How does a binder grip a surface where charged and greasy side chains lie side by side? Our target, a DUF2442 domain-containing protein from Thiotrichaceae, presents strands that mix acidic and basic residues with valines and a phenylalanine. Covering nonpolar groups pays, but taking water from a charge is costly unless a partner replaces it.

Here is the target: MNSAVNTPWVKPVKVVAHKNYHLDVVMEDEREFCLDLSGLINRRQIFWRLKNSHYFKQVNIDPLGGLCWPEGEDISPEKILHYVVT

We start from this nanobody, with both chains numbered sequentially rather than by an antibody scheme: QVQLQESGGGLVQAGGSLRLSCAASGGTDGRSPMGWFRQAPGKEREFVAASGRIPGRTYYADSVRGRFTISRDNAKNTVYLEMNSLKPEDTAVYYCAAPNPYFARPTEEEQYAFWGQGTQVTVSS

Co-folded model of the target and the binder:
């Protein structure tokens, strides 16, 4: 059983962007994930700015524990684990 | 399938040093967490050290903090455990481990799916 998928939501404390729309994330309970956002970015027009790698690397963690970018793109906290690379 | 091969074990006098290596093949993007565990005769396997996904993020068991250093050469897909000030209590088979999938709580044994065969470290008094 992959416990990350079934664990109650906790907040990320660190995020680092990498190539190919990947993010490395550390959670406050020390779990570490790699996320692949390529599917999201390619399917949703609203994320068009994330296709630019310089912009993509500007990801941050908002006060509620979601991921966000300067122009308002966001991934809500409860959705983060949906993008974990398998 | 990730395959792990430890090397560098041996016999050393107390106070001495050893450097263990773990080469990974069949590998990932070179950022996957990698950990070291050890098992002494008659004891449960215990966490020693881990290198997390984010550069500079390392984890150590209290019993080795300050004496052991984990490092990583991503170009060679290899992790190292430099062991200094060795004590007889450090005698064990040391295992390198990697998780599957791209998720790990780096200090928790159950998060690791791939294991090397182990390398013996013996510290004589």
């Amino acid at each position: 059983m992959n416990s990350a998928v079934n664990t109650p939501w906790v907040k990320p404390v660190k995020v680092v962007a990498h190539k190919n729309y990947h993010l490395d994330v550390v959670m406050e309970d020390e779990r570490e994930f790699c996320l692949d956002l390529s599917g999201l970015i390619n399917r949703r027009q609203i994320f068009w700015r994330l296709k630019n790698s310089h912009y993509f690397k500007q990801v941050n963690i908002d006060p509620l524990g979601g991921l966000c970018w300067p122009e308002g793109e966001d991934i809500s906290p409860e959705k983060i684990l949906h993008y974990v690379v398998t | 399938q990730v395959q792990l091969q430890e090397s560098g074990g041996g016999l050393v006098q107390a106070g001495g040093s050893l450097r263990l290596s773990c080469a990974a093949s069949g590998g990932t993007d070179g950022r996957s967490p990698m950990g070291w565990f050890r098992q002494a005769p008659g004891k449960e396997r215990e966490f020693v050290a881990a290198s997390g996904r984010i550069p500079g993020r390392t984890y150590y068991a209290d019993s080795v903090r300050g004496r052991f250093t984990i490092s990583r050469d991503n170009a060679k897909n290899t992790v190292y455990l430099e062991m200094n000030s060795l004590k007889p209590e450090d005698t064990a088979v040391y295992y390198c481990a990697a998780p599957n999938p791209y998720f790990a709580r780096p200090t928790e044994e159950e998060q690791y799916a791939f294991w090397g065969q182990g390398t013996q470290v013996t510290v004589s008094s």

Every structure and outcome here comes from computer predictions of the interface, with nothing measured.

At the outset, binder R31 and R53 form salt bridges with target D24, while binder I54 lies against target K14, V16 and V26. The binder's CDR3 loop runs along target residues 29 to 34.

With Y59→D and Y102→Q, the binder is predicted to underperform the starting design, our incumbent. Binder Y59 normally hydrogen-bonds to target E32, while binder Y102 pairs backbones with target C34 and leans on target V85. The variant has no reliable placement, so its new contacts are unknown.

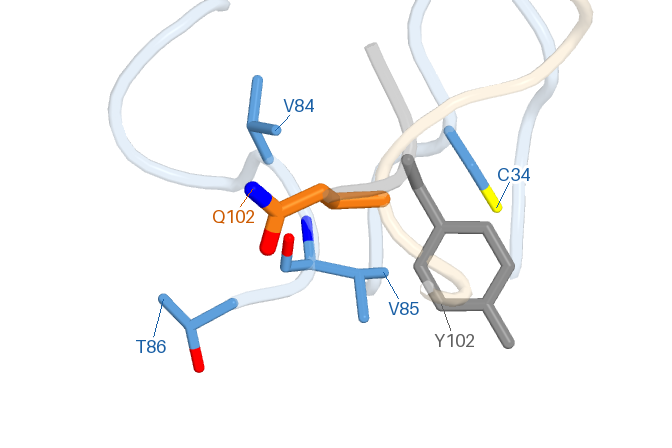
Y102→Q near target C34, V84, V85 and T86, with the old side chain gray, the new one orange and target residues blue. These views use one predicted model apiece and draw its polar contacts as dashes; the text goes by what most predictions agree on, which may be fewer bonds.

Carrying Y59→L and P101→Q, the nanobody is expected to bind more weakly than the incumbent. Leucine cannot supply tyrosine's hydrogen bond to target E32, and the proline only grazes target V85 and T86. Again, no trustworthy pose emerges to test an explanation.

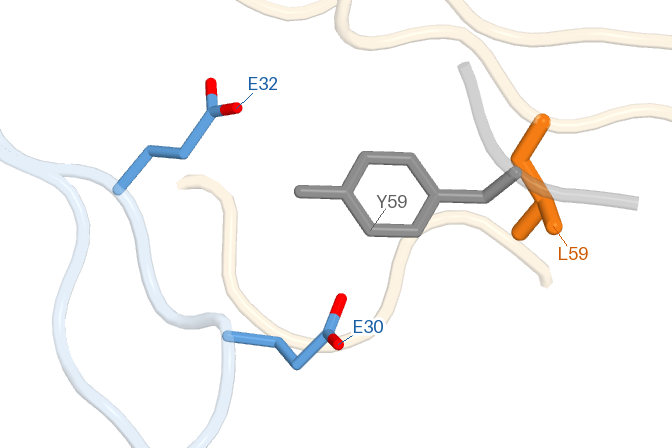
Y59→L beside target E30 and E32.

The R31→L, R105→I variant is modelled to engage the target less strongly than the incumbent. These binder arginines bridge to target D24 and D29, respectively. Hydrophobic replacements may leave those acids unpartnered, although the variant's position is too uncertain to tell.

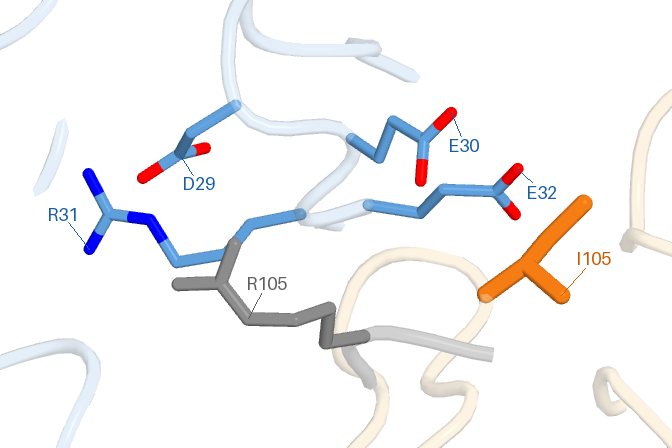
R105→I, laid onto the earlier design's pose, near target D29, E30, R31 and E32.

Given Y59→L and P106→S, the binder falls short of the incumbent in the prediction. Both original residues meet target E32, one by hydrogen bonding and one by packing. Disturbing that arrangement is a plausible cost, but we have no dependable pose to inspect.

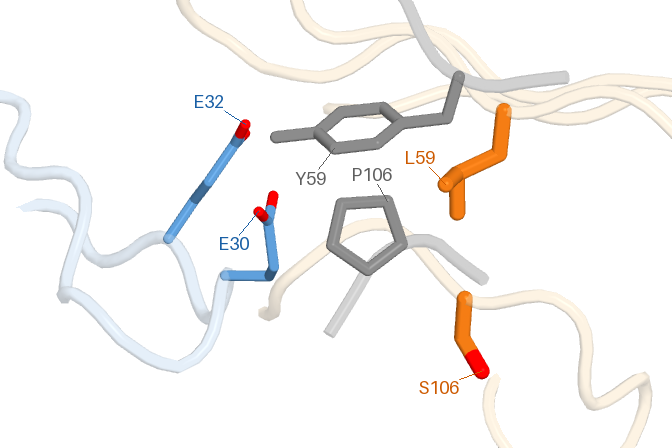
Y59→L and P106→S beside target E30 and E32.

Carrying A104→G, the nanobody is predicted to bind more strongly than the incumbent, so we keep the change. This CDR3 position retains its backbone hydrogen bond to target E32, while binder F103 stops packing against target R31 and F33. The contacts don't explain the gain; perhaps glycine lets the loop relax.

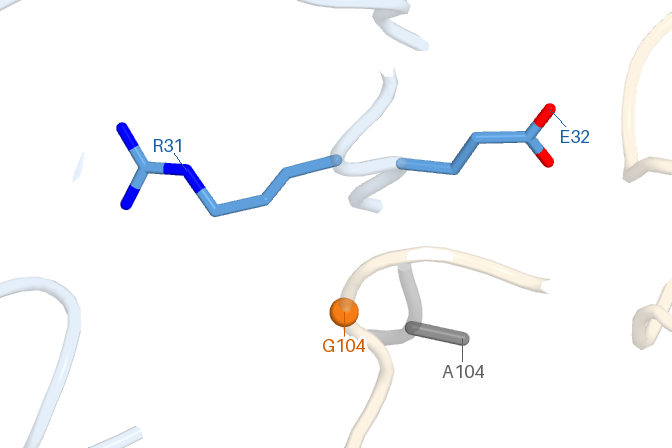
A104→G beside target R31 and E32.

The I54→Q, Y102→T variant is computed to engage less strongly than the incumbent. In CDR2, glutamine gains a hydrogen bond to the backbone of target D24 but gives up packing against target D24 and V26. Threonine merely brushes target T86, where tyrosine rests. Either loss could matter.

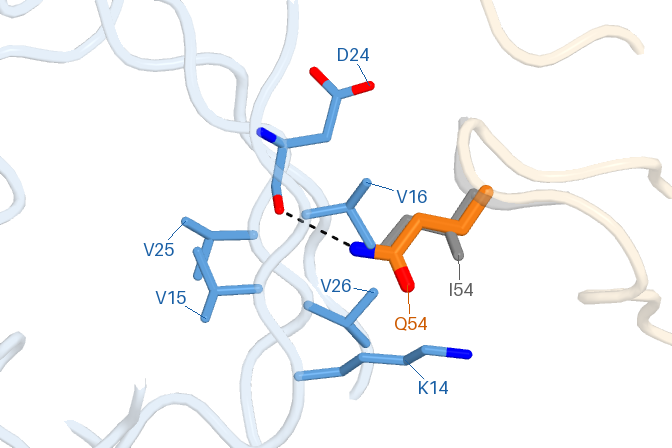
I54→Q among target K14, V16, D24 and V26.

With I54→M and R105→Q, the binder is expected to underperform the incumbent. Methionine extends the packing to target V15 and V25. Glutamine keeps the hydrogen bond to the backbone of target D29 but loses the salt bridge, which may outweigh anything methionine adds.

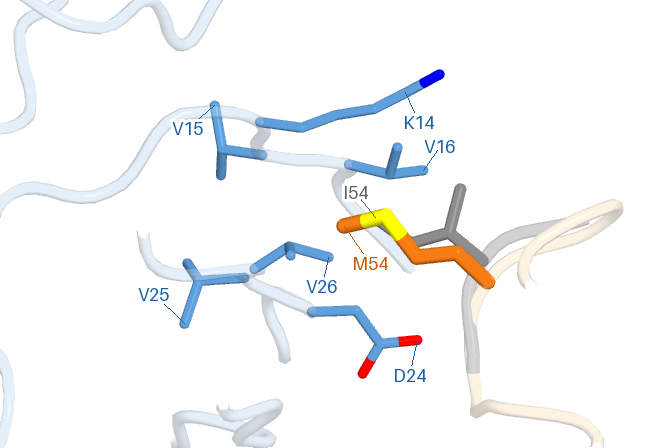
I54→M among target K14, V15, V16, D24, V25 and V26.

Carrying G30→S and F103→G, the nanobody is predicted to be a stronger binder than the incumbent, and both changes stay. Binder position 30, in CDR1, makes no lasting target contact either way, and position 103 only skims target E32 and F33 before and after. Shedding an underused ring may help, but neither change can claim the credit alone.

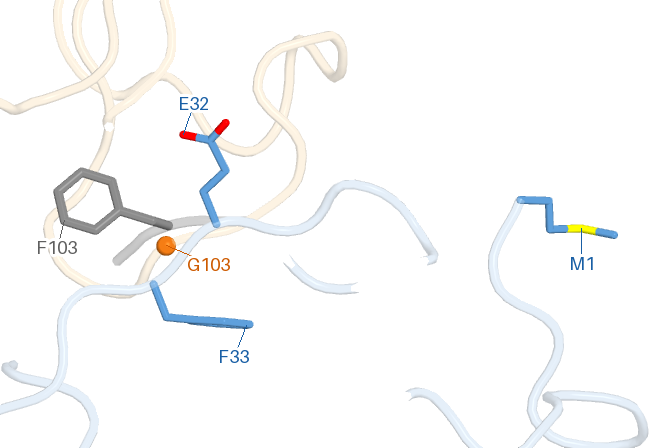
F103→G near target M1, E32 and F33.

The R53→H variant is modelled to engage far less strongly than the incumbent. Histidine preserves this CDR2 position's backbone hydrogen bond to target E32, but loses the packing there and the salt bridge to target D24. Binder R31 also loses its hydrogen bond to target H18. Arginine's reach and charge appear to support a whole network.

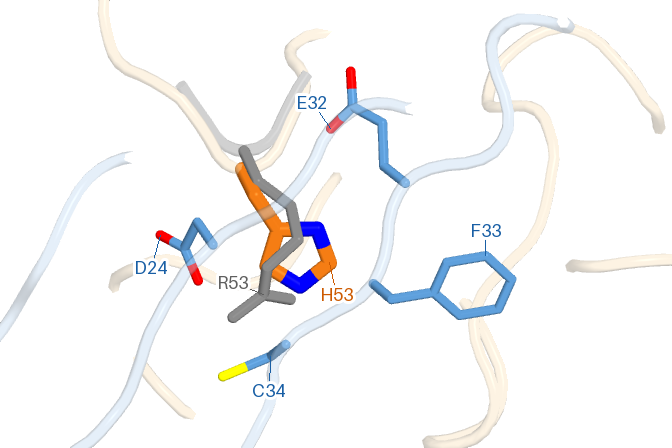
R53→H beside target D24, E32, F33 and C34.

Given R31→N and R57→G, the binder is computed to underperform the incumbent. Asparagine scarcely reaches target H18 and D24, where arginine makes a hydrogen bond and a salt bridge, and glycine abandons target V26. New packing of binder I54 against target V15 apparently cannot compensate.

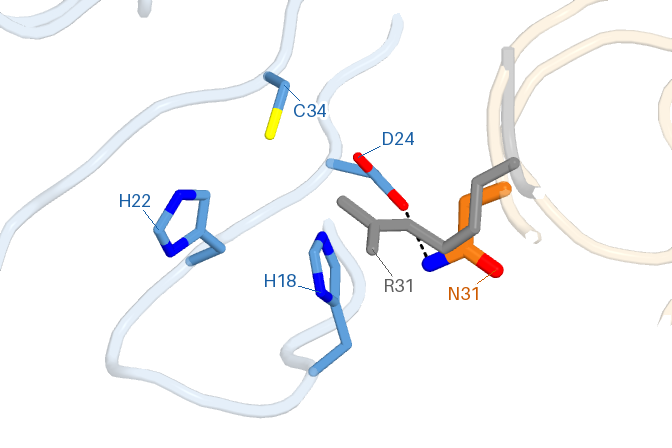
R31→N near target H18, H22, D24 and C34.

Carrying S32→A and N100→K, the nanobody is expected to bind more strongly than the incumbent, and takes its place. Neither position, in CDR1 and CDR3 respectively, holds a consistent target contact before or after. Binder R53, however, now also lies against target F33 and C34, suggesting an indirect effect through loop shape.

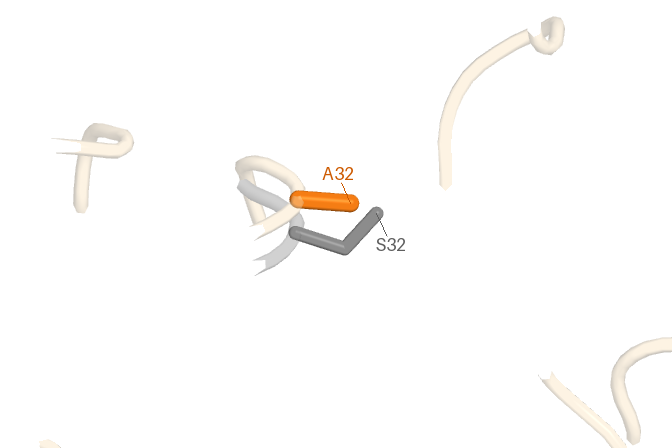
S32→A, with no target residue close enough to draw.

The R31→S, P101→S variant is predicted to engage far less strongly than the incumbent. Binder S31 still hydrogen-bonds to target H18, but the bridge to target D24 is gone, as is proline's faint contact with target T86. Binder Y102 trades target F33 and V84 for V85, and binder R53 leaves target F33. Lost charge and shifted packing may both contribute.

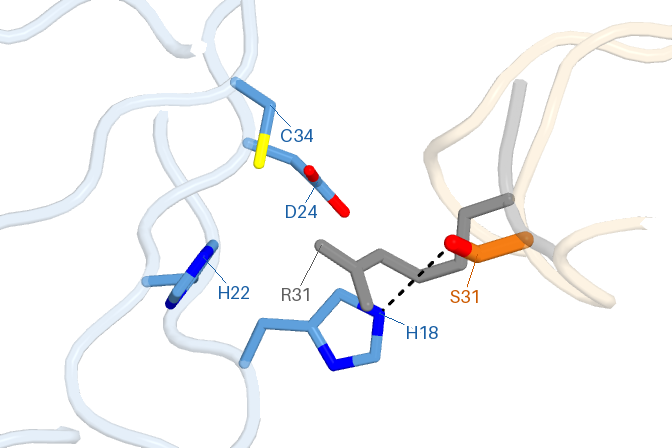
R31→S near target H18, H22, D24 and C34.

With E108→D, the binder is modelled to perform much like the incumbent, which stays. Neither acid at this CDR3 position has a stable target contact. Binder R105 gains a salt bridge to target E30, without evident benefit.

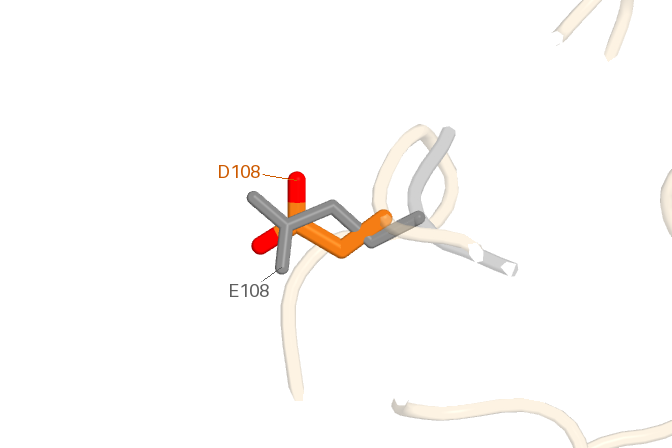
E108→D, with no target residue close enough to draw.

Carrying R31→A and G103→Y, the nanobody is expected to be a far weaker binder than the incumbent. Alanine forfeits the contacts with target H18 and D24. Tyrosine settles against target E32, while binder R53 loses its packing on target E32 and F33. Upsetting both arginines may explain the large drop.

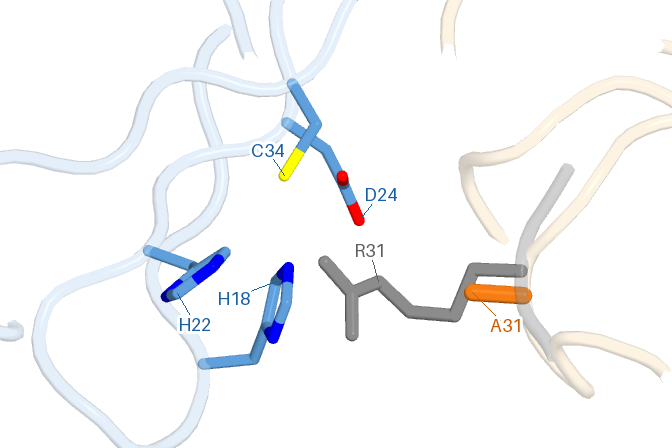
R31→A near target H18, H22, D24 and C34.

The G103→R variant is computed to engage less strongly than the incumbent. Arginine adds packing against target F33 and V84, yet binder Y102 loses target F33 and binder R53 loses target C34. A bulky side chain here seems to displace more useful contacts, which fits the phenylalanine and tyrosine results too.

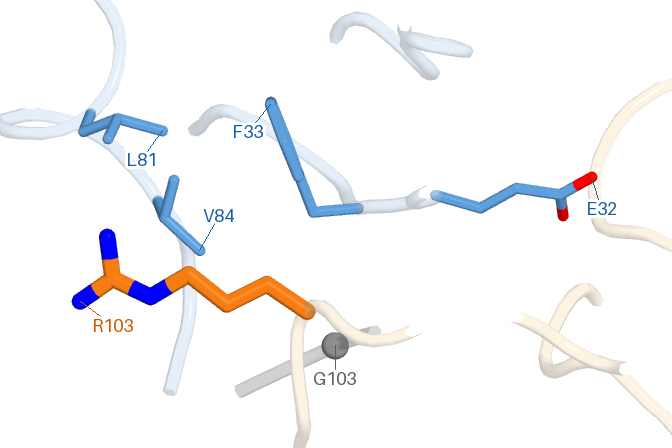
G103→R near target E32, F33, L81 and V84.

Given Y102→W and G104→A, the binder is predicted to underperform the incumbent. Of tyrosine's target partners, F33, V84 and T86, tryptophan keeps only T86. Alanine retains the backbone bond to target E32, and binder R105 gains a bridge to target E30. Reduced aromatic packing and the reversal of our earlier glycine gain may each cost something.

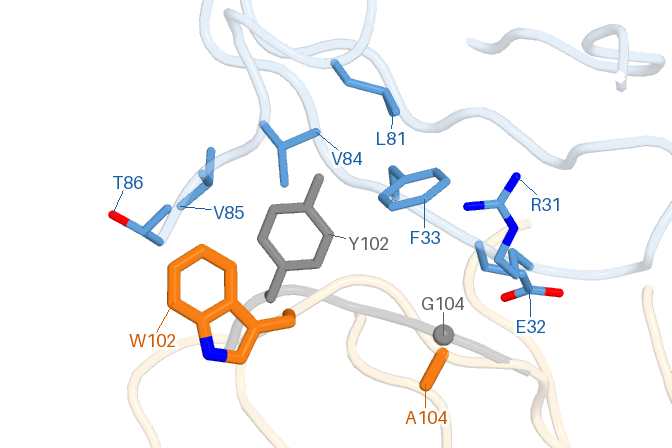
Y102→W and G104→A near target E32, F33, V84 and T86.

The best design overall carries G30→S, S32→A, N100→K, F103→G and A104→G. Its interface is confidently modelled, and it is predicted to be far better than the start: QVQLQESGGGLVQAGGSLRLSCAASGGTDSRAPMGWFRQAPGKEREFVAASGRIPGRTYYADSVRGRFTISRDNAKNTVYLEMNSLKPEDTAVYYCAAPKPYGGRPTEEEQYAFWGQGTQVTVSS

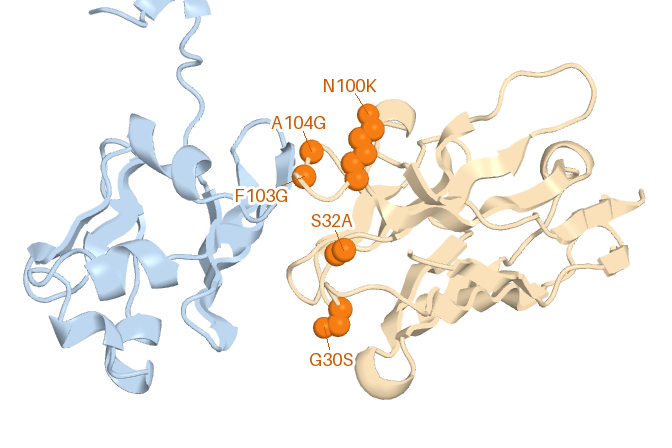
The whole final complex, with the target pale blue, the binder pale orange and side chains that differ from the start as orange spheres.

So what does this target want? The predictions favor long, positive side chains facing its acids: binder R53 and R31 at target D24, and probably binder R105 at target D29. Of these, only R53 is tested alone. They also favor keeping binder I54's hydrophobic side chain over the target's valines, binder Y59's hydroxyl at target E32, and binder Y102's ring against target F33, V84 and T86, though that evidence comes from paired changes.

In CDR3, the predictions prefer glycine at binder positions 103 and 104, with the latter's backbone bonded to target E32. They also favor binder A32 and K100 together, away from direct contact. What they discourage is shortening or neutralizing the interface arginines, and adding bulk that wins a contact at its neighbors' expense.